Engineer: The target is a glutamine amidotransferase domain-containing protein from Hoeflea.

Target sequence: MRFLVIQHSDKEHAGAFRAMFARDGHQLVPCIAPREINDIDLGDVDGLWVLGGPMQVWQTEELPWLAREIEVIRHAVLDRKMPYFGICLGHQLLAHALGGKVSQANESEIGLHHVEKHGDPPLLSGVSSRFPCFQWHSAEISRLPEGAEILAASGRCGVQVMQWGTTASSVQFHAEMDAATLRDWYEIEECEETLRQEIGDEAVDRVFDDLAALEAELGSLQTSLYSNWMSRLRA

Starting minibinder sequence: MREFIREIRRRASAYRRENPELFEDPPAYTAYMMFRQFLRALLDGEEEDAEEEGELFLDYVEEQGLDELFEEFFEAIL

Predicted complex (target, then binder):
């Protein structure tokens, strides 16, 4: 299958999921939205992944390409009924495109945190009831779109995993994160300094060791999310 | 009014914390969060958003068969 991957910068790619798509013989078609959103042809792809970025959903007047991206997402999900997976900004853009609302969170959630699964929904089948993940967000879904269901939450964010319909899913946390992906993010100007300002020297000095220590747990979550999402496409 | 809404929000949180099994399944948790988002809209002074979220909550509770749960919930927090 071919999957359109909307990115908001070159380094904020599909991370750990890239190897899974490659293993299964799927093609990832990257679109860097600030430059390329007007060149998209949804007719050539089987599904849509929308990744994170530093933008906020409400910046549509400043960023006309973001307004266009929201239109693309709405058309893909509602009109074409395309499979969708959103990460961080892509989670928030999905909610907004479907009529929900995104607002500033009371507290930012940054670094390694835990998320709690609700029940045993198909998307999270085989995932631990409480699992570690990498967070980096200051906004949150403050009004669910009609037809959405919440599958997981954290103490700071009530909407960590959202399901809309059968094949539109999204996560607030950075499910794609691993040590290699964070190294690529560190090539983004001021990324490491910003993280250090937010979580402190000690946490940043440990972050690669912590990601390495959690590699098996993060990998298990990534495998489950990928396999569960992909299996719903064939149902 | 705002103090009353903050107190209801506090009671809602306490009720869920004391009865976690009642809100474990996705439909029940989703309805609970719709109610929390309704309270947030009220506290932010966003009347149109609050009306929409309130209607979304009520419709969802009915659709999912959660009436009994939320009748008991409201008896405890109001």
């Amino acid at each position: 299958m071919r999957f359109l991957v909307i990115q908001h910068s070159d380094k904020e790619h599909a991370g750990a999921f890239r190897a899974m798509f490659a293993r299964d013989g799927h093609q990832l078609v990257p679109c860097i939205a600030p430059r390329e959103i007007n060149d998209i042809d949804l007719g050539d792809v089987d599904g849509l992944w929308v990744l994170g970025g530093p933008m906020q959903v409400w910046q549509t007047e400043e960023l006309p390409w973001l307004a266009r991206e929201i239109e693309v997402i709405r058309h893909a999900v509602l009109d074409r009924k395309m499979p969708y997976f959103g990460i961080c900004l892509g989670h928030q853009l999905l909610a907004h495109a479907l009529g929900g609302k995104v607002s500033q969170a009371n507290e930012s959630e940054i670094g390694l945190h835990h998320v709690e699964k609700h029940g045993d929904p198909p998307l999270l089948s085989g995932v631990s009831s409480r699992f570690p993940c990498f967070q980096w967000h200051s906004a949150e879904i403050s009004r669910l779109p009609e037809g959405a269901e919440i599958l997981a939450a954290s103490g700071r964010c009530g909407v960590q995993v959202m399901q809309w319909g059968t094949t539109a899913s999204s996560v607030q946390f950075h499910a794609e994160m691993d040590a290699a992906t964070l190294r690529d993010w560190y090539e983004i100007e001021e990324c490491e300094e910003t993280l250090r300002q937010e979580i402190g020297d000690e946490a940043v000095d440990r972050v690669f060791d912590d990601l390495a220590a959690l590699e098996a747990e993060l990998g298990s979550l990534q495998t489950s999310l990928y396999s569960n999402w992909m299996s719903r496409l064939r149902a | 009014m705002r103090e009353f809404i903050r107190e209801i929000r506090r009671r809602a949180s306490a009720y869920r914390r004391e009865n976690p099994e009642l809100f474990e399944d996705p439909p029940a948790y989703t309805a609970y969060m719709m109610f929390r988002q309704f309270l947030r809209a009220l506290l932010d002074g966003e009347e149109e958003d609050a009306e929409e979220e309130g209607e979304l909550f009520l419709d969802y509770v009915e659709e999912q068969g959660l009436d009994e749960l939320f009748e008991e919930f409201f008896e405890a927090i109001l």

Analyst: All structures and changes in binding here are computed, not measured.

Engineer: I'm thinking about R16M for the binder. Is it worth it?

Analyst: Probably not; binding is predicted to fall. R16, in the binder's first helix, only grazes target H118, and methionine keeps no lasting contact. So marginal a contact hardly explains the loss. The starting design remains the reference.

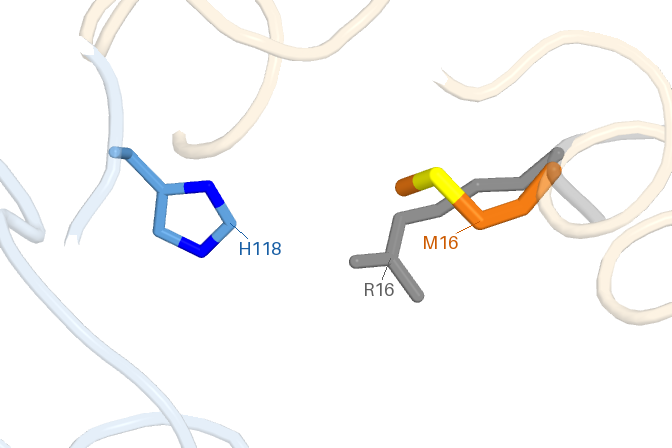
R16M near target H118, with the old side chain gray, the new one orange and target residues blue. Each close-up shows one of several predicted models, with close polar atoms joined by dashes; a bond that most other predictions lack is treated as absent in the text.

Engineer: If the binder carried P27H+Y60N, would its binding get stronger?

Analyst: No, it is predicted to weaken sharply, with no reliable placement on the target. In the reference, P27 in the binder's third helix rests against target E149, and Y60 in the fourth hydrogen-bonds to it. Asparagine may be too short to reach, but either edit could be responsible.

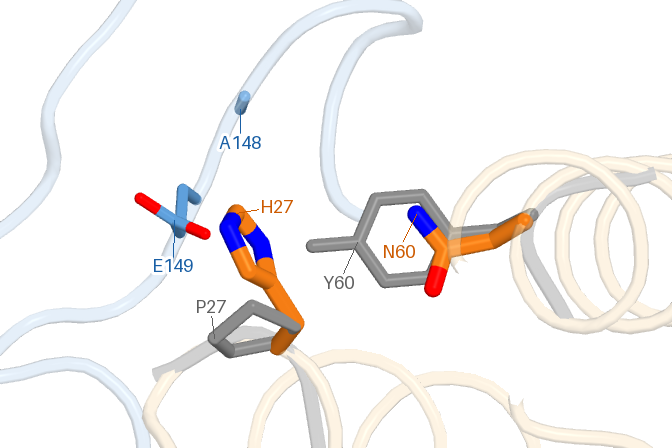
P27H+Y60N laid onto the earlier design's pose, with target A148 and E149.

Engineer: Would Y29L+E46D bind better or worse than the reference?

Analyst: Far worse, by prediction, and its position is uncertain. Binder Y29, in the third helix, lies against target H118, I150 and A153 and hydrogen-bonds to the G158 backbone. Leucine has neither the ring nor the hydroxyl. The binder's loop residue E46 also shortens, which might strain its salt bridge to target K101.

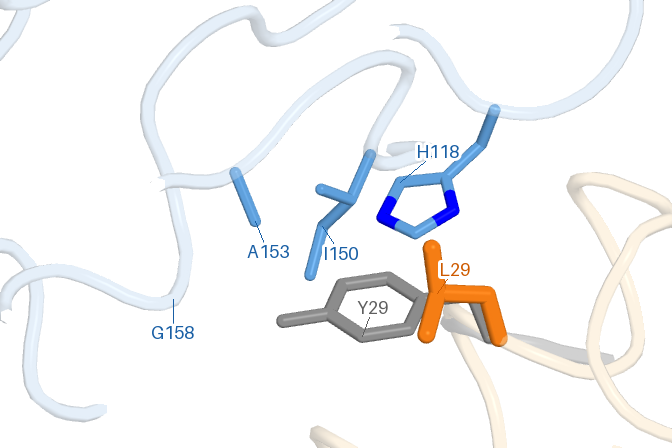
Y29L laid onto the earlier design's pose, with target H118, I150, A153 and G158.

Engineer: Is P26L+Y29K a gain or a loss, in your view?

Analyst: A large predicted loss, again without a dependable pose. Binder P26 fits against target H118, E149 and L151 early in the third helix. Swapping both that rigid ring and the tyrosine for flexible side chains plausibly loosens this end of the interface.

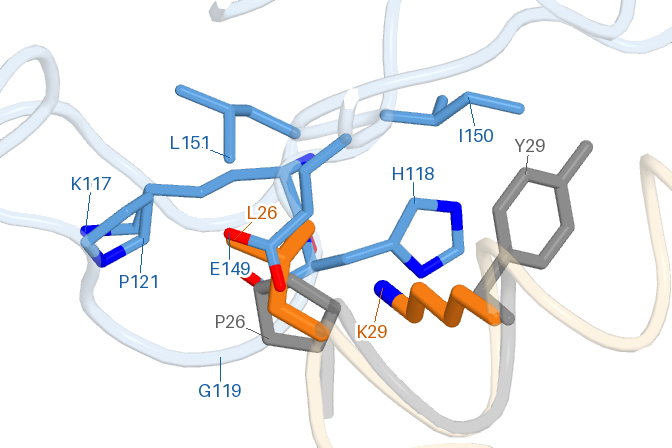
P26L+Y29K laid onto the earlier design's pose, with target residues including H118, E149, I150 and L151.

Engineer: Would E24A+Q37F be worth making?

Analyst: Probably, yes. A gain in binding is predicted, and this becomes the reference. Binder position 24, in the second helix, keeps its backbone hydrogen bond to target G119, which needs no particular side chain. In the third helix, Q37 hydrogen-bonds to the backbone of target I141 and L144 and touches S142 and R143. F37 gives up those bonds but lies against I141, S142, R143 and V159, while binder E53 gains contact with R143. A nonpolar ring may suit this partly hydrophobic patch, though the edits aren't separated.

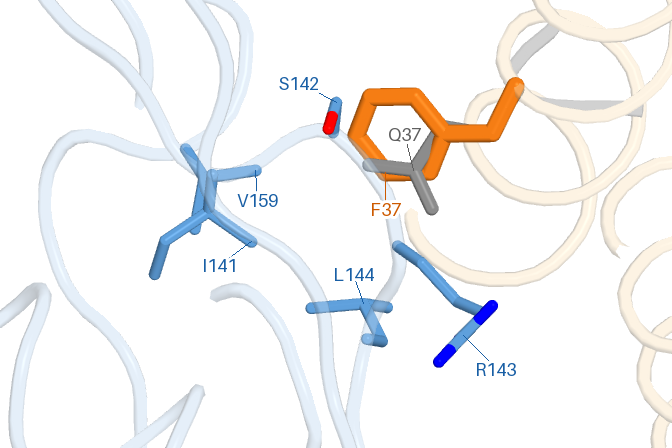
Q37F with target I141, S142, R143, L144 and V159.

Engineer: Would adding R16Y+Q64K strengthen binding?

Analyst: Yes, it is predicted to get stronger, so both edits carry forward. Binder Y16 only brushes target H118, as arginine does. Q64, in the fourth helix, has no lasting contact, whereas K64 just reaches target E149. Binder P27 and T30 also gain contact with E149, and Y60 regains its hydrogen bond there. A positive charge near that glutamate may help, but neither edit can take sole credit.

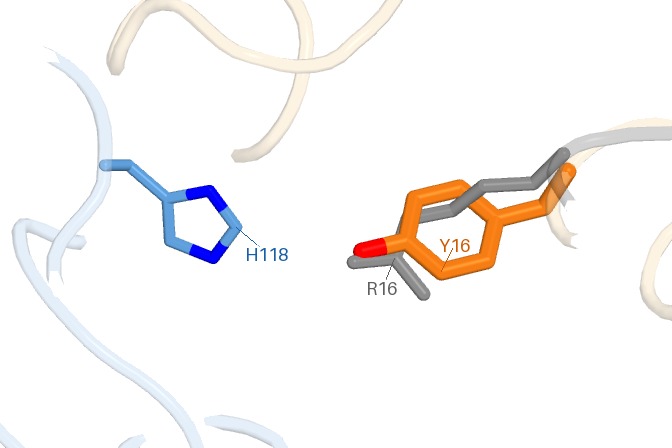
R16Y with target H118.

Engineer: Does E52R bind better or worse than the reference?

Analyst: Neither; the prediction is about the same. Binder E52, in the fourth helix, forms a salt bridge with target R143, and arginine puts a like charge there instead. That this costs so little suggests the bridge contributes little. The reference keeps E52.

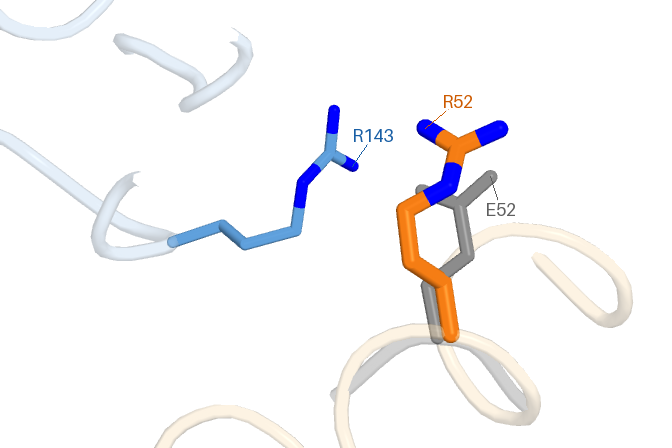
E52R with target R143.

Engineer: Do you see P27H+D49W as a gain or a loss?

Analyst: A large loss in predicted binding. Binder H27 keeps proline's contact with target E149 and adds a hydrogen bond, but P26 loses touch with E149. In the fourth helix, W49 lies against target K101 and R143 without aspartate's salt bridges to them, and binder E46 loses its bridge to K101. New interactions, from binder Y16 to target H118 and binder E52 and E53 to R143, apparently don't compensate.

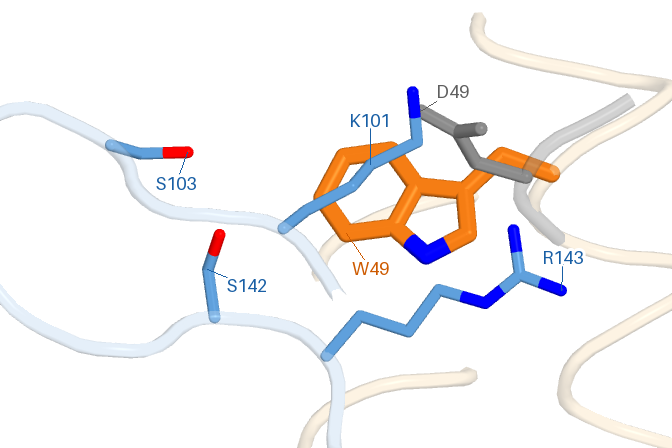
D49W with target K101, S103, S142 and R143.

Engineer: I'm considering Y29R+Y60M. Is it worth it?

Analyst: Probably not; predicted binding falls steeply, and the binder has no trustworthy pose. Both binder tyrosines go, one bonded to the target's G158 backbone and the other to E149. Arginine is charged and flexible, and methionine lacks a hydroxyl, so either could undo the fit.

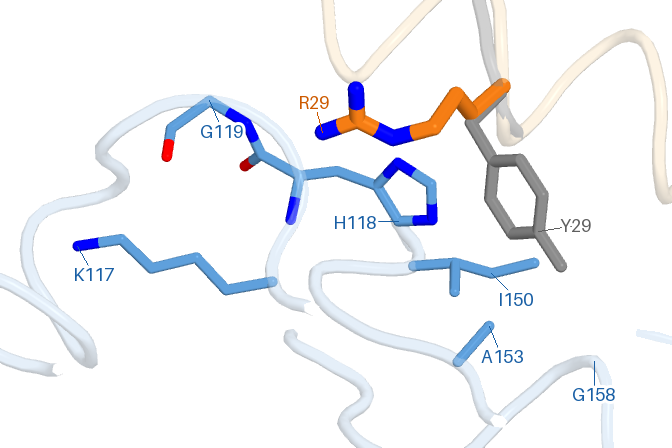
Y29R laid onto the earlier design's pose, with target residues including H118, I150, A153 and G158.

Engineer: If the binder carried E53N, would it bind more strongly?

Analyst: Yes, stronger binding is predicted, making this the new reference. Binder position 53, in the fourth helix, touches target R143 before and after. Binder E52 gains packing against R143, while F37 loses contact with target I141. A shorter, neutral side chain may ease crowding among the binder's acidic residues, but the contacts offer no clear explanation.

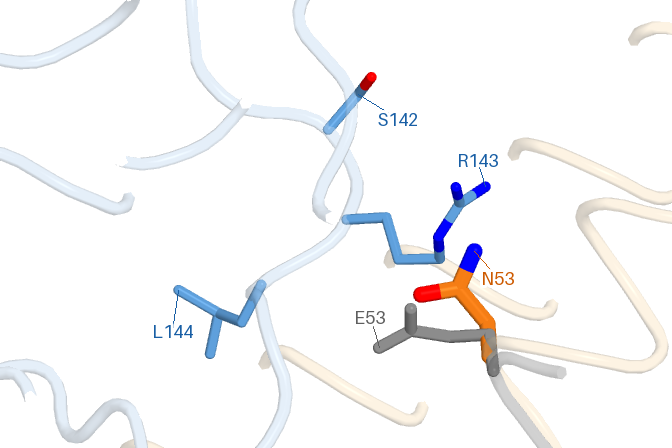
E53N with target S142, R143 and L144.

Engineer: Would E52K do better or worse than the reference?

Analyst: Neither; predicted binding is about level. The binder's lysine still lies against target R143, but replaces the salt bridge with neighbouring positive charges. Flexible side chains may be able to keep those charges apart.

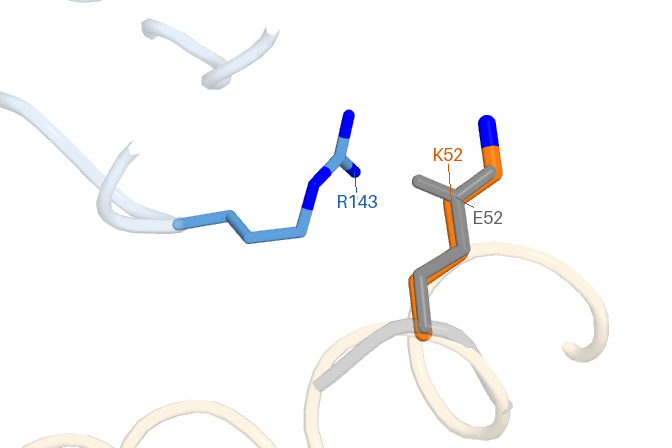
E52K with target R143.

Engineer: Would you call F37P+Y60F a gain or a loss?

Analyst: A heavy loss, as modelled. Binder F37 covers target S142 and V159, whereas proline scarcely reaches S142 and may distort the helix. F60 touches target E149 but cannot hydrogen-bond to it. Binder K64 gains a salt bridge to E149, yet P26 and P27 lose contact with it, and binder R40 loses its bond to the target's Q104 backbone. The disruption spreads well beyond the edits.

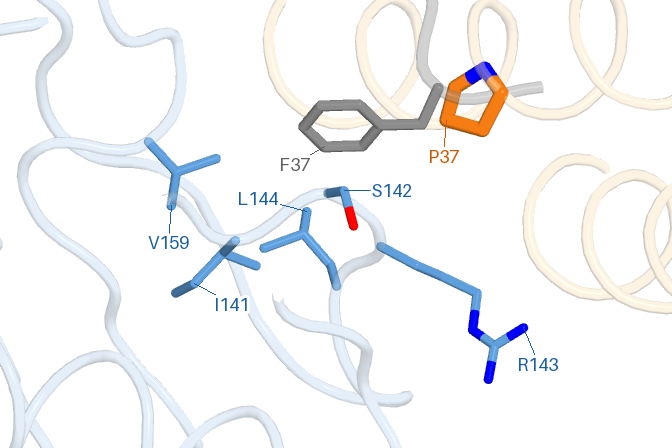
F37P with target I141, S142, R143, L144 and V159.

Engineer: Is E52Q worth making?

Analyst: Not for binding; no change is expected. The binder's glutamine stays against target R143, with a hydrogen bond replacing the salt bridge. Negative, positive and neutral side chains all fare alike here, so E52 stays.

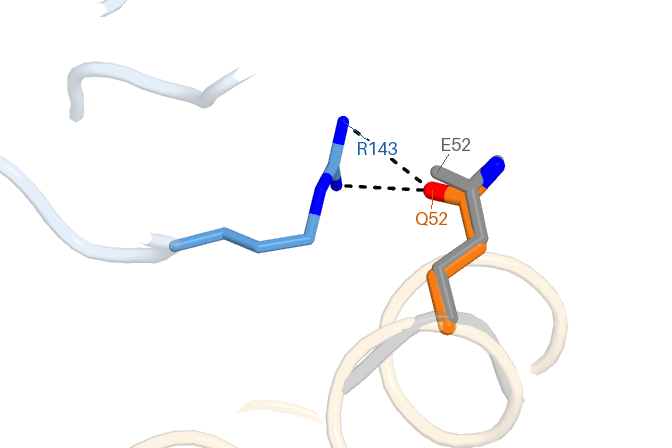
E52Q with target R143.

Engineer: Would M33K+F37Q make binding stronger?

Analyst: No, it is predicted to weaken greatly. Binder K33, in the third helix, touches target I150 and G158 as methionine does, but brings a charge to a nonpolar spot. Q37 stays against target S142 and bonds to the I141 backbone, but loses V159. Both edits make the interface's centre more polar, a likely cause of the loss.

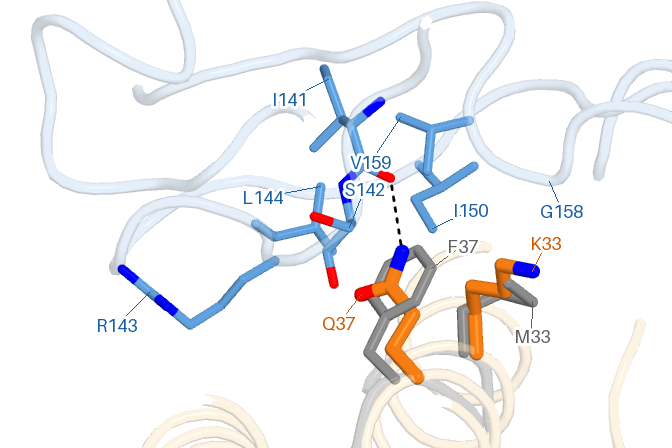
M33K+F37Q with target I141, S142, R143, L144, I150, G158 and V159.

Engineer: Would Y29W+D49F bind better or worse than the reference?

Analyst: Much worse, the prediction says. Binder W29 keeps tyrosine's contacts with target H118, I150 and A153 and the bond to G158, and binder T30 gains packing against I150. F49 lies against target K101, S142 and R143 but forfeits the salt bridges. That makes losing aspartate the likelier cause, though tryptophan's bulk could contribute.

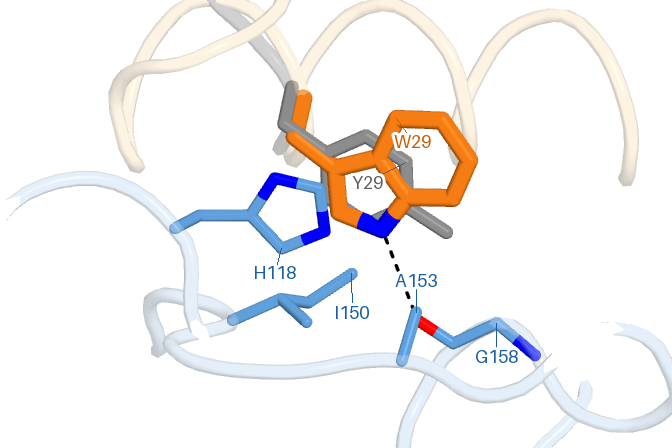
Y29W with target H118, I150, A153 and G158.

Engineer: Which design comes out best overall?

Analyst: The one carrying R16Y+E24A+Q37F+E53N+Q64K. It is predicted to bind far better than the start, with a confidently modelled interface.

Final sequence: MREFIREIRRRASAYYRENPELFADPPAYTAYMMFRFFLRALLDGEEEDAEENGELFLDYVEEKGLDELFEEFFEAIL

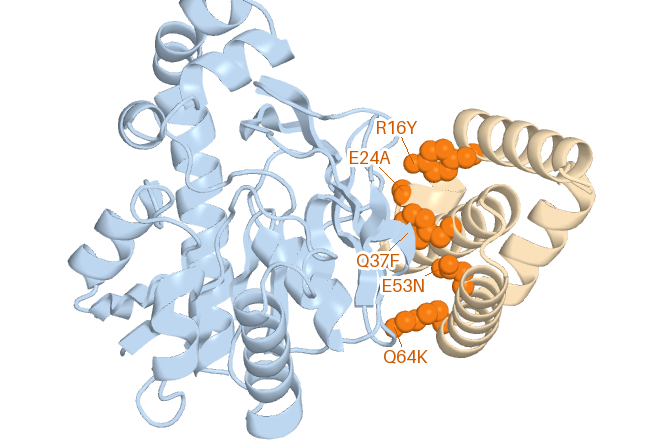
The final complex, with the target pale blue, the binder pale orange and side chains that differ from the start as orange spheres.

Engineer: What does this target want from a binder?

Analyst: The predictions favor a largely nonpolar face on the binder's third helix: P26 and P27 against target E149, Y29 against H118, I150 and A153, M33 against I150, M34 against L144, and F37 against S142 and V159. Binder A24, Y29, T30 and R40 anchor it by hydrogen bonds to the target's backbone.

Around that, they favor complementary polar groups: binder R40 for target E140, binder D49 for target K101 and R143, and binder Y60 for target E149. A small neutral amide is preferred at binder position 53, Y16 and K64 help as a pair, and position 52 tolerates either charge or none.

They argue against replacing the binder's two interface prolines, Y29 or Y60, putting a charge at 33, proline or glutamine at 37, or an aromatic at 49. Those warnings all come from paired edits, so each position's share remains uncertain.